The target was a GAF domain-containing protein from Paenibacillus.

Target sequence: MTKEERDVAAVELLKLLLTSTDSDVAALGEAEAETRKLKWLLVEGGASPRTERIRQKMSDGLTGSALRSGRVIKLDSGLADKDFFKLGEAIVLTERLRAAAALPLYPSKHHALVAIIGRRRDESYSAAAMSRADEVGRLLSACWRSDAQ

Starting binder sequence: MIDREKIEKIVKKYYEEFKEEGEIEPGDLVMLFDDLVDEEDEEIILDKKYKAKNQAFDIFKEVQESGIKINEKTLLRFAELYLEALDKELNQ

Here is the predicted structure of the unmutated complex.
């Protein structure tokens, strides 16, 4: 799969992630080992031009927890702005999210990605929504398996 | 405490990057503060960093709510407040 074809497929899968989980934002991030920073490769539903410029420590926040544990990490609703700031997750603040989940994606041994979904309303993700997110996440990981070597 | 010249360089880098997007927002502070401290270590340090960030964030929110526009010198002052608070936490 060419890079262009991969990016088109990934955008469509992020849109599917939005609708299947009733989210306002869905984004795909790449963790760079050399810089130890997370950057957002693709963002769907974003309201701020700042979101695509975010560079944050990959060890911090919701996404850092997901990458370290290898598990989906869910942010409970009802948190105050100060609590969101403590999480160190810039996209949550920048996009004004009130509920979020980070999904670690491992297309190969040498490639770690993370997806985030978020809602601007204060409503936590149900187990059913998280199950749908996991399924779409597997499809999204498959797009990066184009390294058929 | 990191070198004053290094702090000013980091603050200038972030100010130049973000001024084109409008007014400084809370997410911008997260990225700035992450670059001011060059460590990857223990849970104790992480907790102290979050306490120091909260102190600087409280002042930032008051300034933001007042409608005052944040220039480069104001952003430098927020960086200094964070680092001063962090130094205090580390020495307790």
């Amino acid at each position: 799969m060419t890079k262009e074809e991969r990016d088109v497929a990934a955008v469509e899968l992020l849109k599917l992630l939005l609708t299947s989980t009733d989210s306002d934002v869905a984004a795909l991030g790449e963790a760079e080992a050399e810089t130890r920073k997370l950057k957002w490769l693709l963002v769907e539903g974003g309201a701020s031009p700042r979101t695509e410029r975010i560079r944050q420590k990959m060890s911090d926040g919701l996404t850092g927890s997901a990458l370290r544990s290898g598990r989906v990490i869910k942010l409970d609703s009802g948190l105050a702005d100060k609590d969101f700031f403590k999480l160190g997750e810039a996209i949550v603040l920048t996009e004004r999210l009130r509920a979020a989940a980070a999904l670690p994606l491992y297309p190969s041994k040498h490639h770690a990605l993370v997806a985030i979904i978020g809602r601007r309303r204060d409503e936590s993700y149900s187990a059913a929504a998280m199950s749908r997110a996991d399924e779409v996440g597997r499809l999204l990981s498959a797009c990066w398996r184009s390294d058929a070597q | 405490m990191i070198d004053r010249e290094k702090i000013e360089k980091i603050v200038k880098k972030y100010y130049e990057e973000f001024k084109e997007e409008g007014e400084i927002e809370p997410g911008d502070l997260v990225m700035l503060f992450d670059d001011l401290v060059d460590e990857e270590d223990e849970e104790i340090i992480l907790d102290k960093k979050y306490k120091a960030k909260n102190q600087a964030f409280d002042i930032f929110k008051e300034v933001q709510e007042s409608g005052i526009k944040i220039n480069e010198k104001t952003l430098l002052r927020f960086a200094e407040l964070y680092l001063e608070a962090l130094d205090k936490e580390l020495n307790q």

All structures and binding effects described here were inferred by computation, not observed in experiments.

In the F57W variant, the binder's predicted hold on the target was much stronger. The starting design, with Phe57 in its third helix, could not be placed reliably on the target. Trp57 lay against the target's Asp81, Lys82 and Phe85, where its broader ring probably supplied an anchor. This became the template, the best design so far and the basis for further swaps.

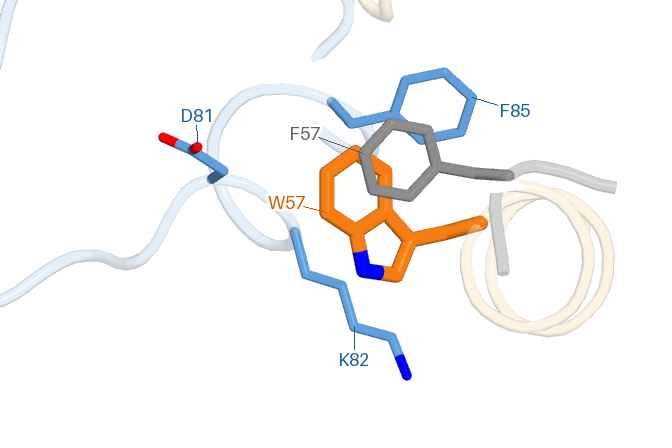
F57W with target Asp81, Lys82 and Phe85, showing the old side chain in gray, the new one in orange and target residues in blue. Each close-up shows one of several predicted models, with close polar atoms joined by dashes; the discussion ignores those that don't recur across predictions.

As a result of E25L and D58T together, much of the predicted affinity was lost. In the template, the binder's loop residue Glu25 formed salt bridges with target Arg50 and Arg96, and its third-helix Asp58 formed one with target Lys82. With both acids gone, no dependable binding arrangement emerged, though neither swap could be blamed individually.

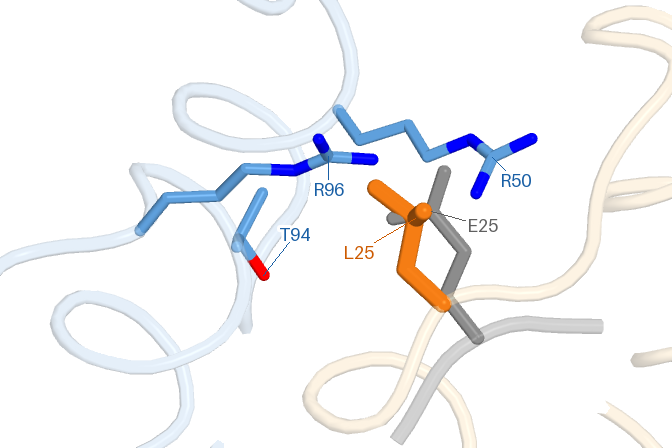
E25L with target Arg50, Thr94 and Arg96.

Compared with the template, the binder carrying K53N and D58I showed a large loss of computed affinity. Its Lys53, in the third helix, had rested against target Phe85 and Lys86 and hydrogen-bonded to the latter's backbone. This design gave up both that long side chain and the acid facing target Lys82, and its placement became uncertain.

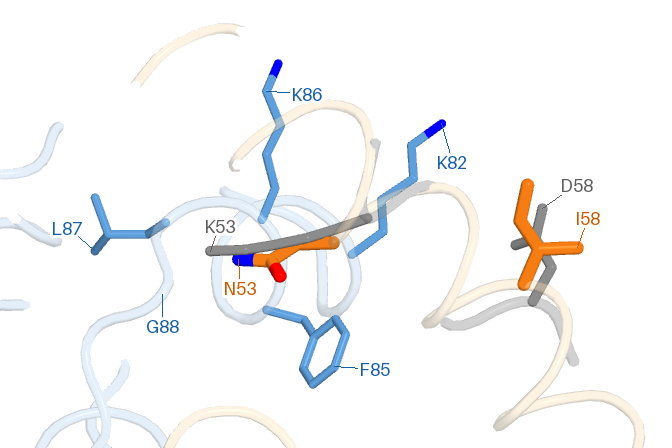
K53N and D58I with target Lys82, Phe85, Lys86, Leu87 and Gly88.

K49N was expected to weaken binding greatly. The binder's Lys49, also in the third helix, paired with target Asp60, despite lying near the positive target Lys57. Asn49 made no lasting contact, and the binder's Lys53 lost its hydrogen bond. A new salt bridge from binder Glu42 to target Lys57 apparently could not compensate.

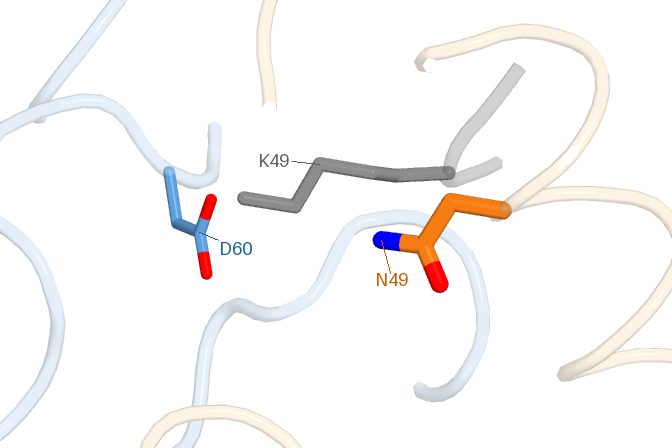
K49N with target Asp60.

In the variant with K53N alone, the modelled hold was much weaker. Asn53 still touched target Phe85 but no longer reached Lys86, and the salt bridge from binder Glu25 to target Arg96 also disappeared. Lysine's reach seemed important. This swap was damaging enough by itself that the earlier pair revealed little about D58I.

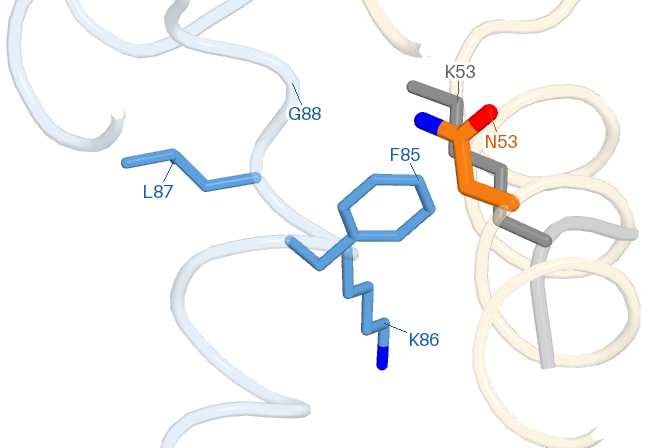
K53N with target Phe85, Lys86, Leu87 and Gly88.

With W57K, predicted affinity fell steeply. The ring covering target Asp81, Lys82 and Phe85 was gone, and the binder had no well-defined position. Lysine might in principle have paired with Asp81, but it offered no flat surface and brought positive charge toward Lys82.

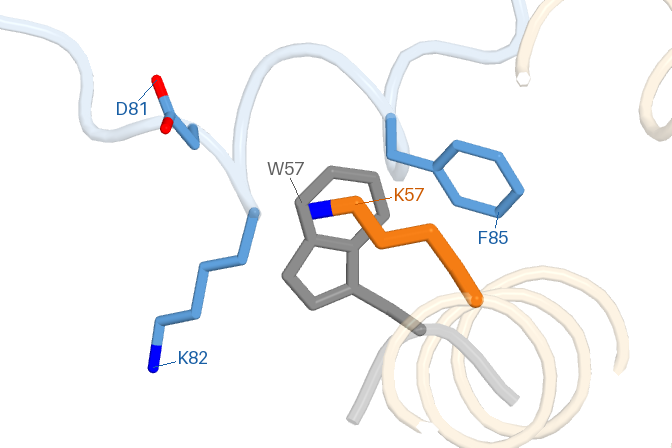
W57K with target Asp81, Lys82 and Phe85.

Relative to the template, the P26V design showed a large drop in computed affinity. Pro26, in the binder's second helix, sat against target Leu93. Val26 touched both Leu93 and Phe85, but binder Glu25 lost its bridge to target Arg96, and binder Asp34 its contact with target Gln56. The branched side chain may have nudged the helix out of position.

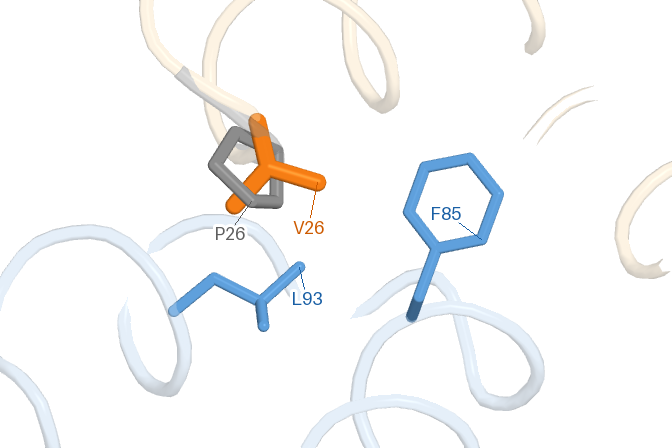
P26V with target Phe85 and Leu93.

L29M was expected to weaken binding. In the binder's second helix, Met29 met target Phe85 just as Leu29 had, while binder Lys53 lost its hydrogen bond to target Lys86. The longer, more flexible methionine perhaps fitted less neatly, though the contacts did not settle this.

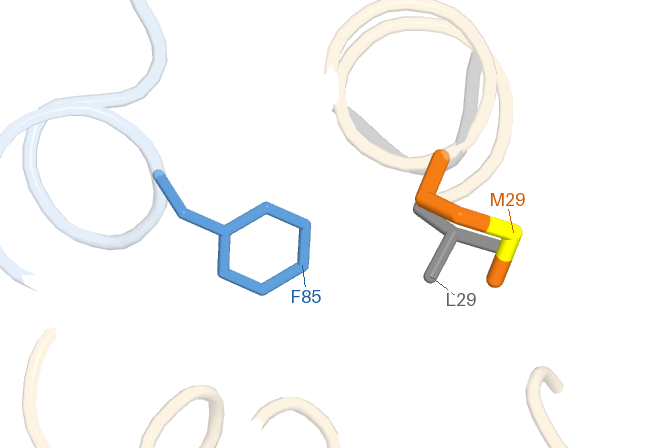
L29M with target Phe85.

In the E25H variant, the predicted hold was weaker. The binder's His25 stayed against target Arg50 and added contact with Leu93, but the salt bridges to Arg50 and Arg96 vanished, as did hydrogen bonds from binder Glu21 and Lys53. A mostly neutral ring seemed a poor substitute for an acid between arginines.

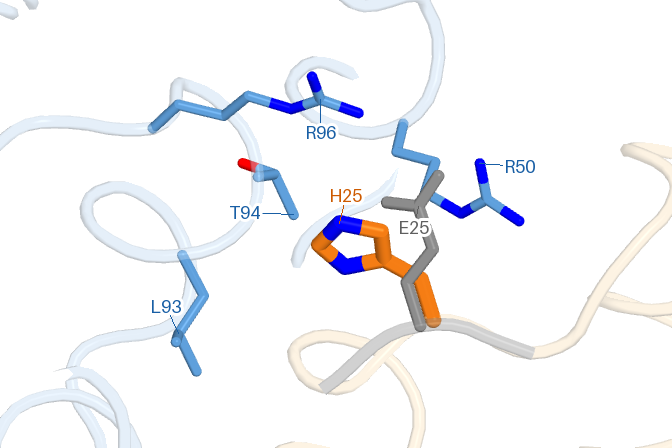
E25H with target Arg50, Leu93, Thr94 and Arg96.

L29F brought a large loss of modelled affinity. Where the binder's Leu29 had nestled against target Phe85, phenylalanine left no trustworthy arrangement of the complex. The rigid ring was probably too bulky for that space.

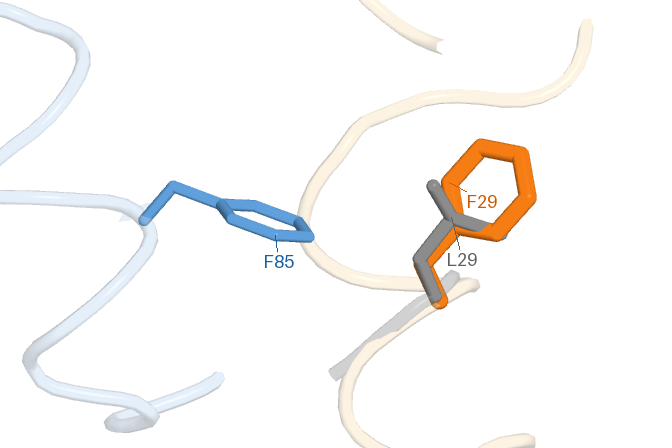
L29F with target Phe85.

Against the template, the binder carrying E25K showed far less predicted affinity. The swap reversed the charge facing target Arg50 and Arg96, and the binder could no longer be positioned with confidence. Likely repulsion, added to the lost salt bridges, would explain why lysine fared worse than histidine.

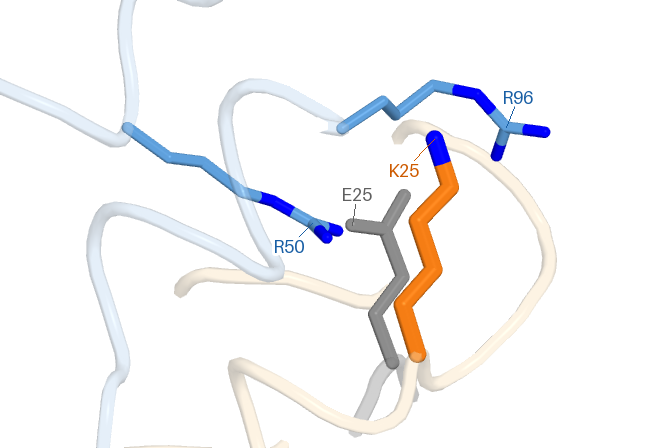
E25K with target Arg50 and Arg96.

E21F was expected to improve binding. Glu21, in the binder's first helix, had touched target Arg50 and Arg53, with a backbone hydrogen bond to the former and a salt bridge to the latter. Phe21 gave up those bonds but lay against both arginines and also Pro49. Aromatic rings pair well with proline and arginine, which plausibly outweighed the loss. This design became the template.

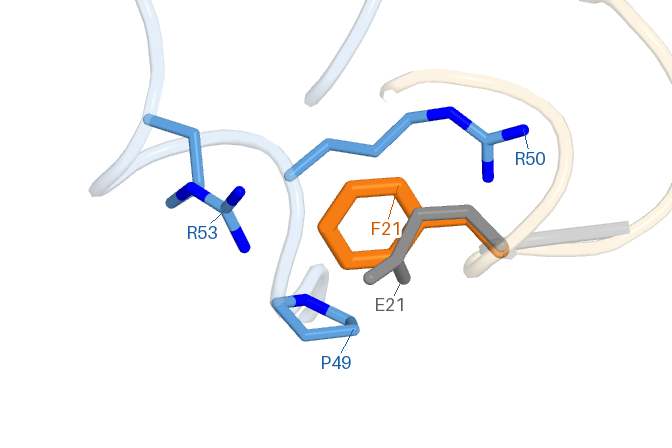
E21F with target Pro49, Arg50 and Arg53.

In the L29I variant, the computed hold was essentially unchanged. Ile29 kept the contact with target Phe85, and binder Asn54 gained a hydrogen bond to target Lys82. Alongside the methionine and phenylalanine designs, this suggested a site suited to a compact, branched aliphatic side chain. The template kept Leu29.

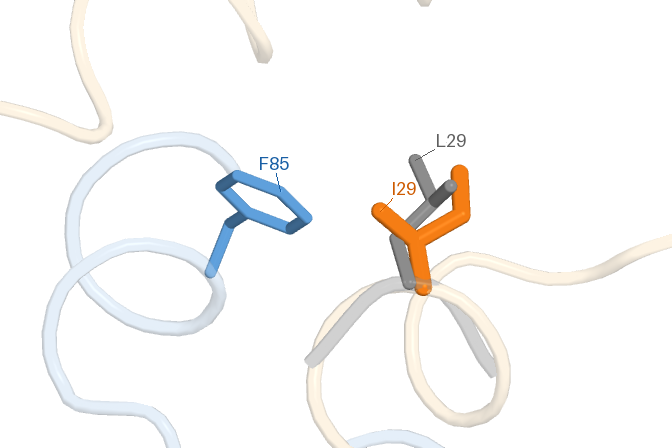
L29I with target Phe85.

As a result of M31Q and D34S, both in the binder's second helix, predicted affinity was gained. Met31 had touched target Ile54; Gln31 kept that contact, reached Ala90 and hydrogen-bonded to the backbone of Arg55. Asp34 had lain against target Lys57 and bonded to its backbone, but sat close to the like-charged Asp60. Ser34 retained a bond to that backbone and hydrogen-bonded to Asp60, probably relieving repulsion. Either swap or both could have produced the gain, and both entered the template.

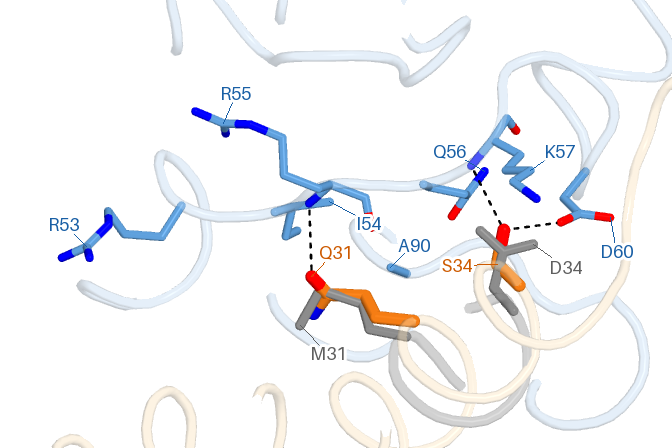
M31Q and D34S with target Arg53, Ile54, Arg55, Gln56, Lys57, Asp60 and Ala90.

Compared with this template, the K53A design showed a large loss of modelled affinity. The binder's Ala53 touched target Phe85 but not Lys86, and binder Glu39 lost its hydrogen bonds to target Ser59. A new salt bridge between binder Glu20 and target Arg53 did not rescue it. Like asparagine, alanine seemed too short.

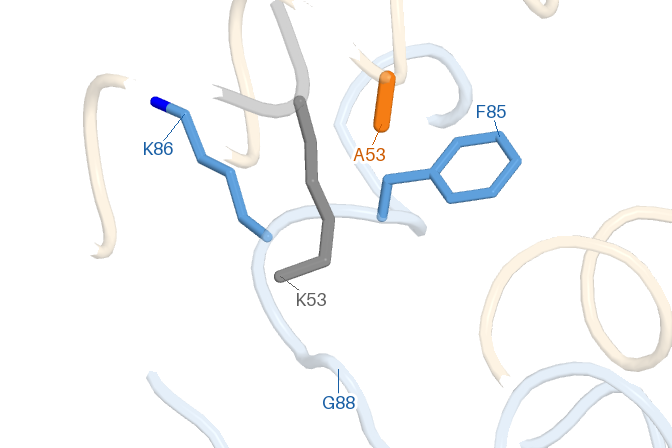
K53A with target Phe85, Lys86 and Gly88.

E23P was expected to leave binding about as it was. This binder loop position hydrogen-bonded to target Arg50 through its backbone, and proline preserved the bond, so the side chain probably mattered little. The swap was not kept.

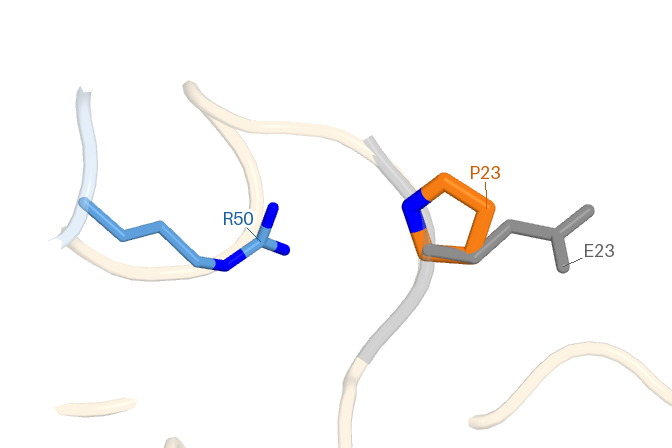
E23P with target Arg50.

In the P26A variant, the predicted hold was about the same. Ala26 touched target Phe85 and Leu93, as Pro26 did in this template. Binder Asp38 gained a salt bridge to target Lys57, while binder Glu39 lost one to target Arg36. Given the earlier valine result, the position appeared to tolerate a small side chain better than a branched one. Pro26 stayed.

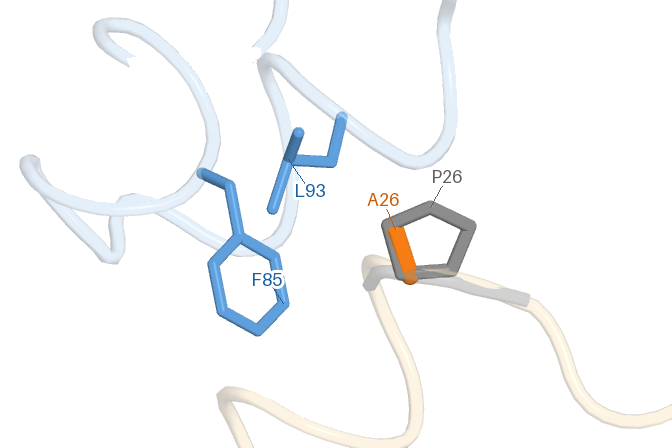
P26A with target Phe85 and Leu93.

The best design overall carried F57W, E21F, M31Q and D34S. It had a confidently modelled interface and was predicted to bind far better than the starting design.

Final binder sequence: MIDREKIEKIVKKYYEEFKEFGEIEPGDLVQLFSDLVDEEDEEIILDKKYKAKNQAWDIFKEVQESGIKINEKTLLRFAELYLEALDKELNQ

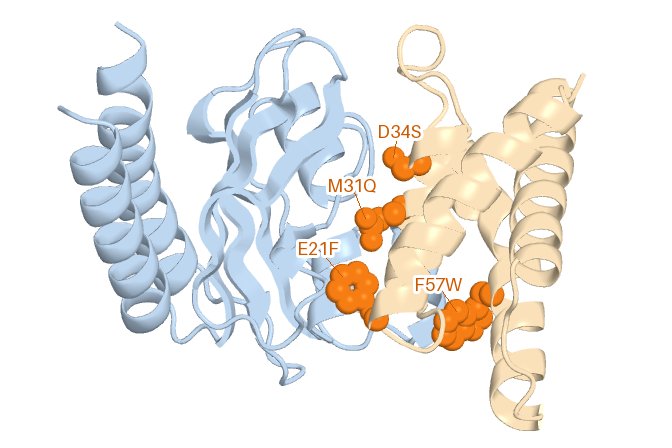
The final complex, with the target in pale blue, the binder in pale orange and side chains changed from the start as orange spheres.

Taken together, the predictions favored close-fitting cover for target Phe85: tryptophan at binder position 57, leucine or isoleucine at 29, proline or alanine at 26, and a lysine at 53 long enough to reach the backbone of target Lys86. Around target Arg50 they favored an aromatic ring at binder position 21 and an acid at 25 that also reached target Arg96. Near target Asp60 they favored lysine at binder position 49 and, tested only as a pair, glutamine at 31 and serine at 34 to hydrogen-bond with the adjoining target loop. The binder's Asp58 paired with target Lys82, but its importance was never isolated.

The predictions argued against phenylalanine or lysine at binder position 57, shorter side chains at 53, removing the charge at 25 or 49, valine at 26, and methionine or phenylalanine at 29.